# Changing a nanobody against a Hymenobacter DUF4397 protein

The target was a DUF4397 domain-containing protein from Hymenobacter, possibly a single domain of it: MKHFILLIFLSLGSLLQVSCQKETVTDGVRVRVKNASSYQFKDVHIDTSGGTNDYGRLNAGKETEYAAYTQAYNYAYIKVTIDGRDLVLQPTDYVGETALESGKYTYRVGVSDLAAGRLSLALEKD

The starting nanobody, numbered sequentially like the target, was: QVQLVESGGGLVQPGRSLRLSCAASGYTFSKSAVAWYRQAPGKQRELVASISSTGSTYYADSVKGRFTISRDNGKNTVYLQMNSLKPEDTAVYYCNVFRPGYWGQGTQVTVSS

The predicted pose of the binder on its target:
């Protein structure tokens, strides 16, 4: 799917900024991270198995910008730091998941049990 | 088709070191996060350490400062260097690649007190 819709997205001169890496297309999976918890995250690391990104601070309720990945899935490797303590989501039971189709998605990251160091993750298609 | 093989376990005295390896066949680690888990008899499996595809690491509090996870993508292998071993580290250690979620068969580490 790396190719065709290019055509369609464009507005005024701006198209001209081209954007080809742009959202046209379609191509690729674009993902952002939302802090769906009441805690401030620091040092957010995400690995979709199709790329990684690092974000510094992500305050409660806030979202990163979308980033492009070559692949992503319903879940990801996510590490955040809360009050100097690292918490990680390393999913182990998602055998058989297929890669997400091209589109925009949000990983909603919550904290289900801070004392136990447990994160939660839900994927939304945007 | 994908197989993960852990090695490097054994019986050691407290305070000694072991280095575990997880080698993959039929799969390339360079794009995946990899984790080491352990399970002692009668206990639940617990996450010990993880490393993302680009080298970001995590350690459980019980091993922080003593264990080091690393990866060598040229050898398609992930390591767990375990220093200052304690009897509480006695367990079967498993390697896991969460994408696509494969597990190795485990390697026994026994630290006799």
């Amino acid at each position: 799917m790396k190719h065709f819709i290019l055509l369609i997205f464009l507005s005024l001169g701006s198209l001209l900024q081209v954007s080809c890496q742009k959202e046209t297309v379609t191509d690729g999976v674009r993902v952002r991270v939302k802090n769906a918890s009441s805690y401030q995250f620091k040092d957010v690391h995400i690995d979709t198995s199709g790329g990684t990104n690092d974000y510094g601070r992500l305050n409660a309720g806030k979202e990163t910008e979308y980033a492009a990945y070559t692949q992503a899935y319903n879940y990801a490797y996510i590490k955040v730091t809360i009050d100097g303590r690292d918490l990680v989501l390393q999913p182990t039971d998602y055998v058989g998941e297929t890669a997400l189709e091209s589109g925009k998605y949000t990983y909603r990251v919550g904290v289900s049990d801070l004392a136990a160091g447990r994160l939660s993750l839900a994927l939304e298609k945007d | 088709q994908v197989q993960l093989v852990e090695s490097g376990g054994g019986l050691v005295q407290p305070g000694r070191s072991l280095r575990l390896s997880c080698a993959a066949s039929g799969y390339t680690f360079s794009k995946s996060a990899v984790a080491w888990y352990r399970q002692a008899p009668g206990k639940q499996r617990e996450l010990v350490a993880s490393i993302s595809s680009t080298g970001s690491t995590y350690y459980a509090d019980s091993v922080k400062g003593r264990f080091t996870i690393s990866r060598d993508n040229g050898k398609n292998t992930v390591y767990l260097q375990m220093n200052s071993l304690k009897p509480e580290d006695t367990a079967v250690y498993y390697c896991n690649v969460f994408r696509p979620g494969y597990w190795g068969q485990g390697t026994q580490v026994t630290v006799s007190s």

All structures and binding effects described here were predicted by computation, and none is an experimental finding.

## Round 1: S56A+R99Y

S56A+R99Y was predicted to impair binding severely. In the binder's CDR2, S56 had rested against target H45 and hydrogen-bonded to K79, while R99 in CDR3 had lain against target S49 and Y73. Alanine lacks serine's hydroxyl, and tyrosine is stiffer than arginine. Either could have mattered, but the variant could not be placed reliably, and the starting design remained the running best.

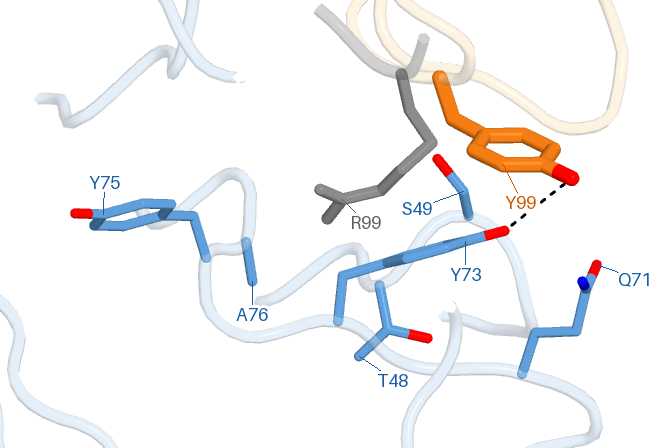
R99Y is shown with the old side chain gray, the new one orange and target residues, including S49 and Y73, blue. The close-ups each come from a single predicted structure, whose polar contacts are dashed; the text counts only contacts that most of the models share.

## Round 2: Y58M

Y58M greatly reduced predicted binding and was dropped. The binder's Y58, in CDR2, had packed against target D86 and V88, and with methionine no dependable complex emerged. A flexible chain, though hydrophobic, may be a poor substitute for a flat ring there.

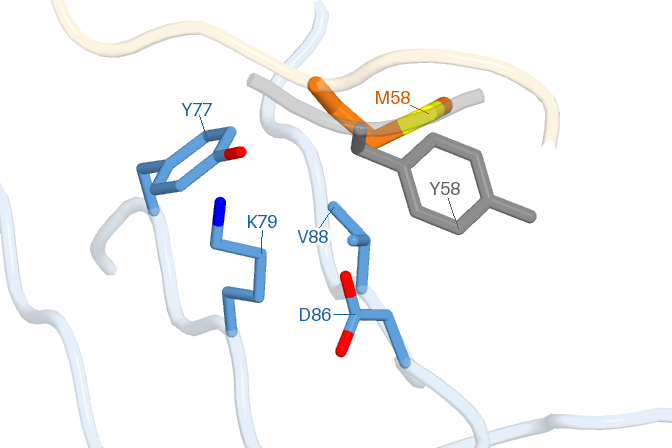
Y58M is shown beside target Y77, K79, D86 and V88.

## Round 3: F98W

F98W was predicted to improve binding and became the running best. In the binder's CDR3, phenylalanine had contacted target Y75, A76 and P91. Tryptophan kept those partners and also reached target S49, suggesting that its larger ring system covered this mostly nonpolar patch more fully.

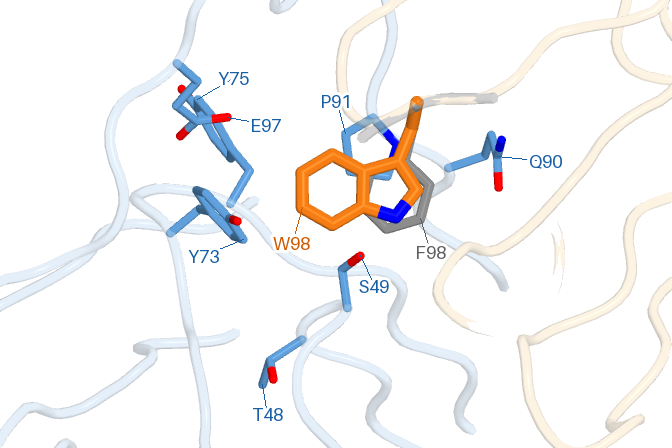
F98W appears among target S49, Y73, Y75 and P91.

## Round 4: A33Y+P100S

The predicted effect of A33Y+P100S was strongly negative, so neither change was kept. In CDR1, the binder's A33 had touched target Y77. Tyrosine spread further and hydrogen-bonded to the target backbone at D47, T48, S49 and Y77. In CDR3, serine lost proline's faint contact with target Y94 and V95.

Elsewhere, binder Y37 and N96 lost interactions with target Q90, and W98 left target A76. The new bonds may have come at the expense of the surrounding fit, although losing proline's rigidity could also have hurt.

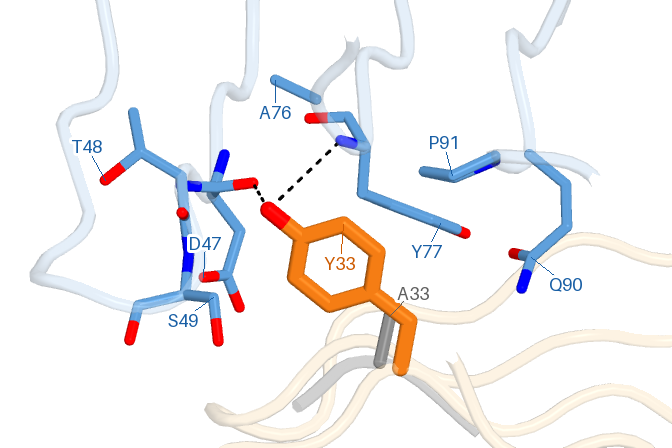
A33Y is drawn with target D47, T48, S49 and Y77.

## Round 5: Y58T

Y58T was predicted to be highly deleterious and was discarded. No trustworthy pose was found. Threonine retains a hydroxyl but is probably too short to span target D86 and V88. Together with the methionine result, this pointed to a need for the ring at binder position 58.

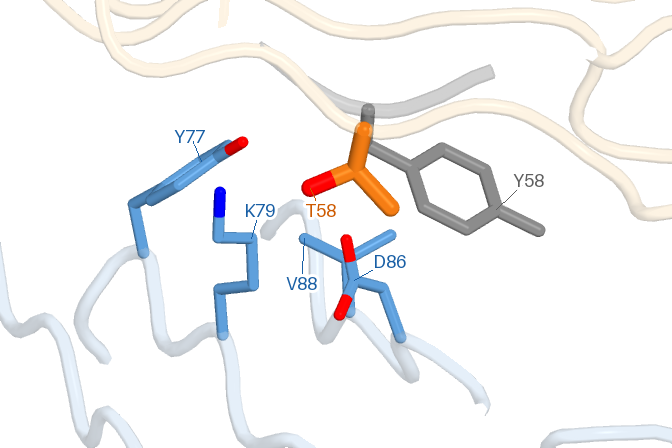
Y58T is shown near target D86 and V88.

## Round 6: A35L

A35L left predicted binding essentially unchanged and was not carried forward. The binder's A35, in CDR1, had touched target Q90, whereas leucine found no stable partner. Binder L47 gained contact with target Q90 and W98 with target Y77, but Y37 lost its packing against target Q90 and T92, and N96 its hydrogen bond to Q90. These gains and losses may have cancelled out.

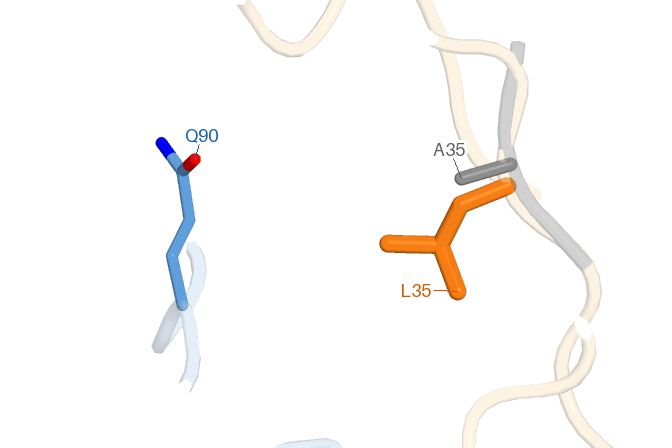
A35L appears beside target Q90.

## Round 7: S56P+R99G

S56P+R99G greatly improved predicted binding, and both changes joined F98W in the running best. In the binder's CDR2, proline stayed against target H45 but gave up serine's hydrogen bond to K79. In CDR3, arginine had packed against target S49 and Y73 and hydrogen-bonded to the latter, whereas glycine only grazed that area.

New hydrogen bonds linked binder S32 to target S49 and binder Y37 to the backbone of target P91, while binder K31 lost its bond to S49. Binder L47 replaced A35 and Y37 against target Q90. Glycine's flexibility may have let CDR3 settle differently, and proline may have stiffened CDR2, but their contributions could not be separated.

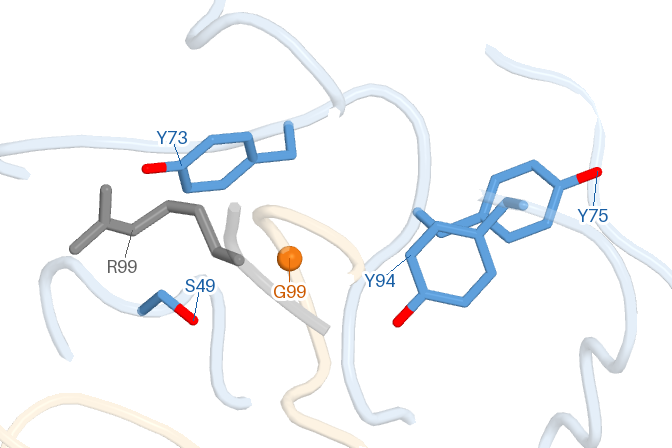
R99G is shown near target S49, Y73, Y75 and Y94, with the old binder laid onto the new pose.

## Round 8: S53H+W98T

Predicted binding fell sharply with S53H+W98T, and the pair was rejected. The binder's S53, in CDR2, had bonded to target D47 through both backbone and side chain, and W98 had covered target A76, Y77 and P91. The variant had no reliable placement. Histidine may have crowded a snug polar site, and threonine offers far less surface than tryptophan.

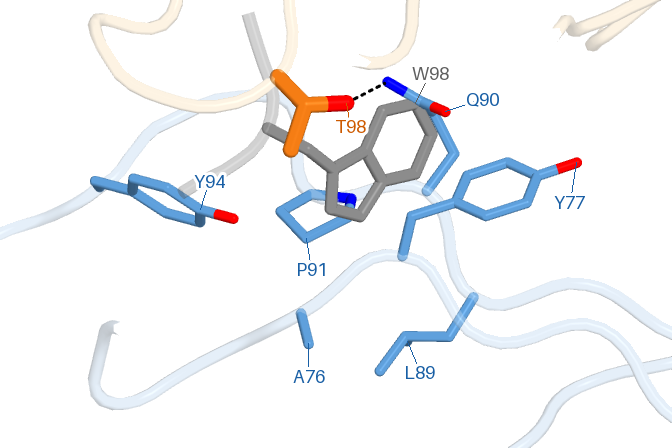
W98T is drawn among target A76, Y77, Q90 and P91.

## Round 9: S32D+P56K

S32D+P56K was predicted to weaken binding greatly, leaving the running best as it was. Binder S32, in CDR1, had hydrogen-bonded to target S49, and P56 had leaned on target H45. No convincing complex was obtained. Both changes added charge, which is costly to bury, and lysine may also have been repelled by target K79.

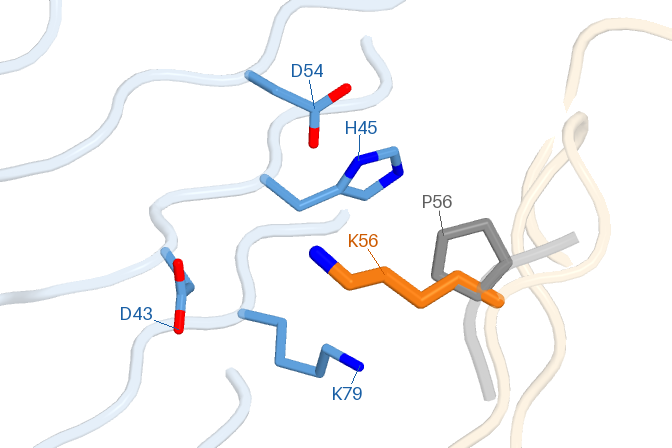
P56K is shown near target H45 and K79, with the variant laid onto the earlier design's pose.

## Round 10: G99H+G101E

G99H+G101E had a strongly negative predicted effect and was set aside. Both CDR3 glycines had only brushed the target. Histidine now packed against and hydrogen-bonded to target Y73, while glutamate contacted target D93 and bonded to the Y94 backbone, close to the negative charge of target E97.

The pose shifted, and binder S32, Y37 and V97 lost their hydrogen bonds to target S49, P91 and Y94, respectively. Charge repulsion or reduced loop freedom may have outweighed the added contacts.

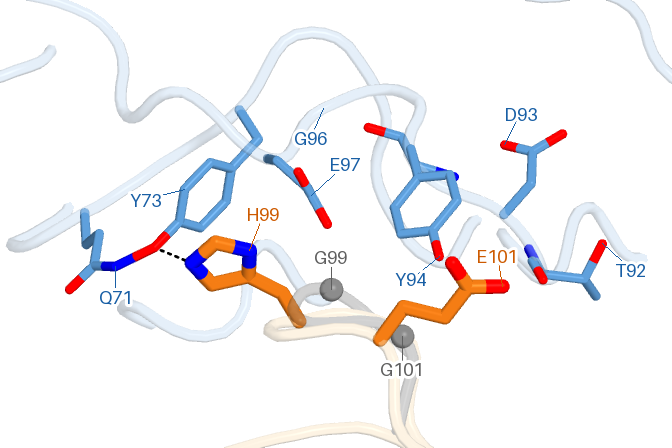
G99H+G101E is shown near target Y73, D93, Y94 and E97, with the old binder laid onto the new pose.

## Round 11: W98F+P100L

With W98F+P100L, predicted binding was much reduced, and neither change was retained. Phenylalanine still met target A76 and P91 but lacked tryptophan's contact with target Y77 and its backbone bond to S49. The binder's P100 had rested on target Y73 and formed backbone hydrogen bonds with target G96 and E97, whereas leucine merely skimmed target T92 and Y94. The binder shifted, suggesting that one or both changes had unseated CDR3.

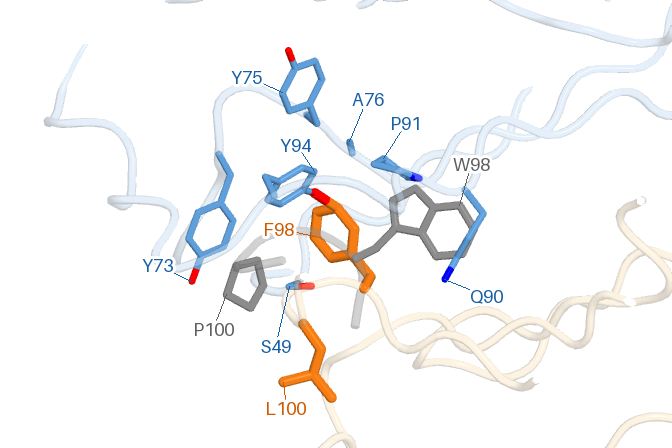
W98F+P100L appears with target S49, Y73, A76, P91 and Y94.

## Round 12: P100L

P100L alone was predicted to impair binding heavily and was dropped. Leucine again lost proline's contacts with target Y73, G96 and E97. The pose moved, breaking the bonds from binder S32 and Y37 to target S49 and P91. This change was therefore sufficient for a large loss without W98F, probably because proline's ring held the loop in shape to pair with the target backbone.

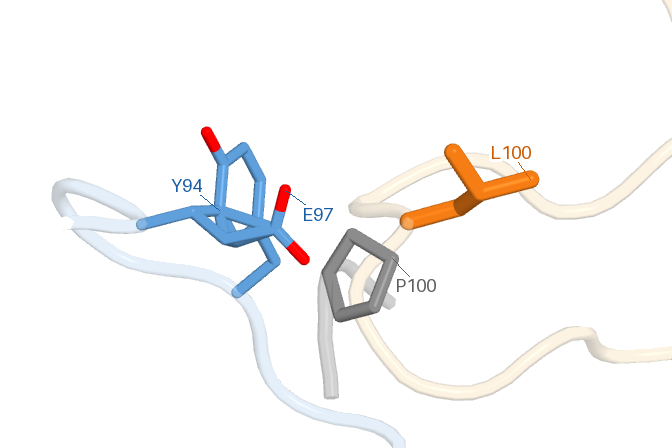
P100L is shown near target Y94 and E97, with the old binder laid onto the new pose.

## Round 13: N96Y+G101L

N96Y+G101L was predicted to be strongly deleterious, so the running best stood. Both CDR3 positions had made only glancing contact around target Y94. Tyrosine now lay along target Q90, P91 and T92 and bonded to the P91 backbone, while leucine met target Y94. However, binder Y37 lost its own bond to P91, S32 its bond to target S49, and L47 its contact with Q90. The added bulk seemed to displace existing interactions.

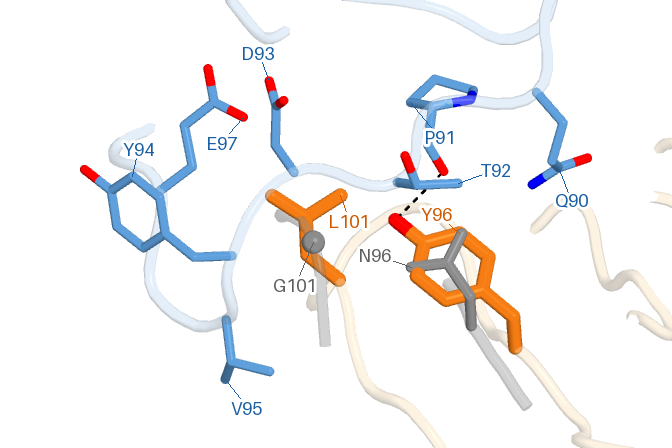
N96Y+G101L is drawn with target Q90, P91, T92 and Y94.

## Round 14: P56W+G99H

P56W+G99H lowered predicted binding steeply and was discarded. Binder P56 had sat against target H45, and G99 had lightly touched the surface around target S49 and Y73. Larger rings might have crowded either site or reshaped the loops, but there was no credible pose to show which.

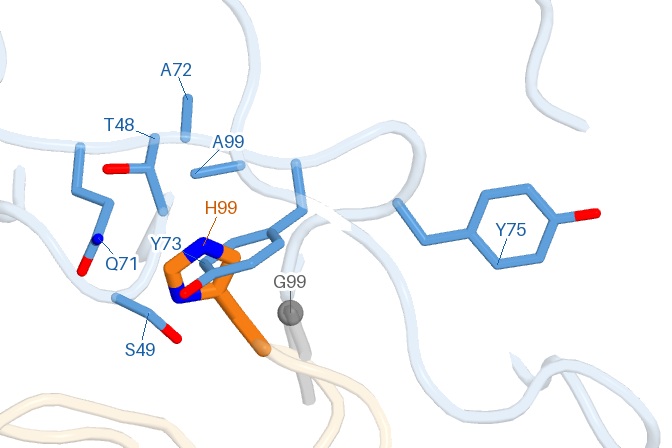
G99H is shown near target S49, Y73 and Y75, with the variant laid onto the earlier design's pose.

## Round 15: K31S+S53L

For K31S+S53L the predicted effect was large and negative, and the pair was not kept. The variant's position on the target was uncertain. Binder K31, in CDR1, had made only marginal contact with target D47, S49 and G50, whereas S53 had hydrogen-bonded to D47. Leucine's side chain cannot bond to a carboxylate, making S53L the likelier cause, though it was not tested alone.

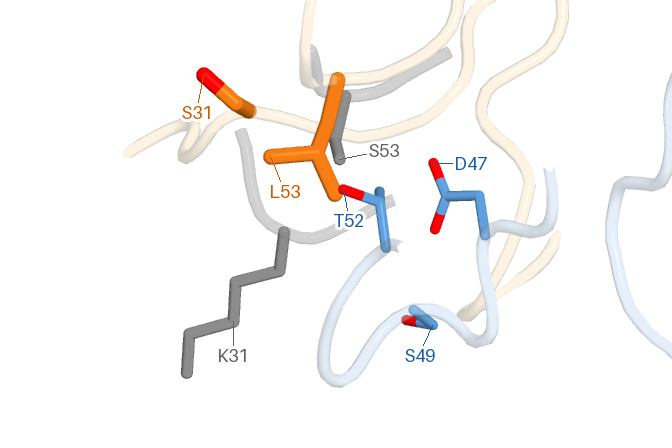
K31S+S53L appears beside target D47, S49 and T52.

## Round 16: W98F+G99R

W98F+G99R, which restored the starting residues at these positions, was predicted to impair binding greatly and was rejected. Phenylalanine contacted target Y77, Q90 and P91 but lacked the A76 contact and the backbone bond to S49. Arginine pressed against target S49, Y73 and Y94, while binder P100 left Y73, and binder Y37 and V97 lost their hydrogen bonds. Arginine may have competed with P100 for space, although the smaller ring could also have contributed.

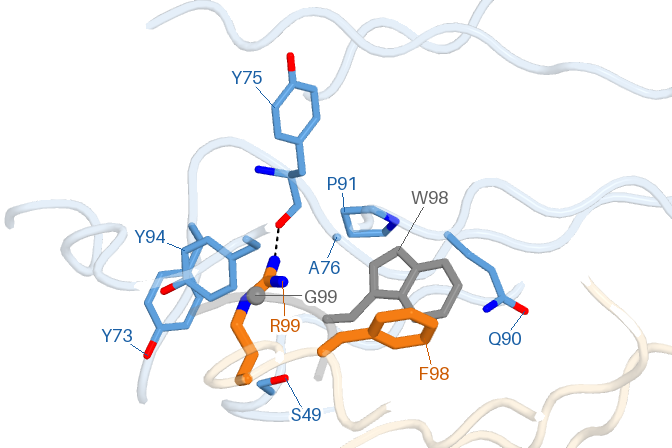
W98F+G99R is drawn among target S49, Y73, Q90, P91 and Y94.

## Round 17: W98S+G99D

Predicted binding was far weaker with W98S+G99D, and the running best was retained. No reliable complex emerged. Serine removed the binder's broad ring from the patch formed by target A76, Y77 and P91. Aspartate added a negative charge where glycine had grazed target E97, so lost packing and repulsion were both plausible.

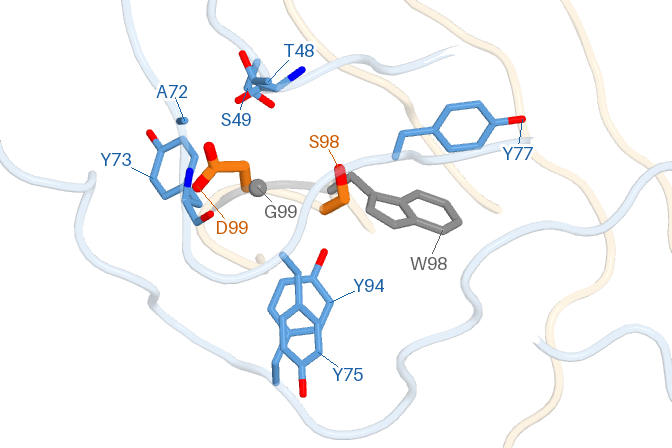
W98S+G99D is shown near target S49, Y73, Y75 and Y77, with the variant laid onto the earlier design's pose.

## The resulting design

The overall best carried S56P+F98W+R99G, with a confidently modelled interface and much better predicted binding than the start: QVQLVESGGGLVQPGRSLRLSCAASGYTFSKSAVAWYRQAPGKQRELVASISSTGPTYYADSVKGRFTISRDNGKNTVYLQMNSLKPEDTAVYYCNVWGPGYWGQGTQVTVSS

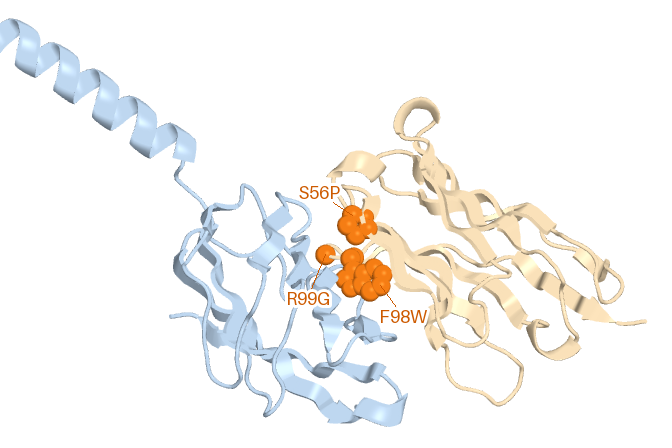
The whole final complex is shown with the target pale blue, the binder pale orange and the changed side chains as orange spheres.

## What this target wants from a binder

In CDR3, the predictions favored a large aromatic at binder position 98, with tryptophan covering target A76, Y77 and P91. They also favored proline at 100, lying on target Y73 and pairing with the backbone of G96 and E97. Glycine at binder position 99 and proline at 56 were beneficial together, though neither was tested alone.

In CDR2, the predictions favored tyrosine at 58 against target D86 and V88, over methionine or threonine. Small hydrogen-bonding side chains appeared to suit target H45 and D47, which binder S52 and S53 engaged, although the evidence for S53 came from paired changes and S52 was never varied. Binder S32, A33 and V97 and the framework residues Y37, L47 and W103 supported the modelled interface.

Variants that added bulk or charge at binder positions 32, 33, 53, 56, 96, 99 or 101 were all disfavored, always as paired changes. Several made new contacts while losing established ones, so the predictions favored compact residues around the aromatic anchors, leaving the loops room to lie close to the target.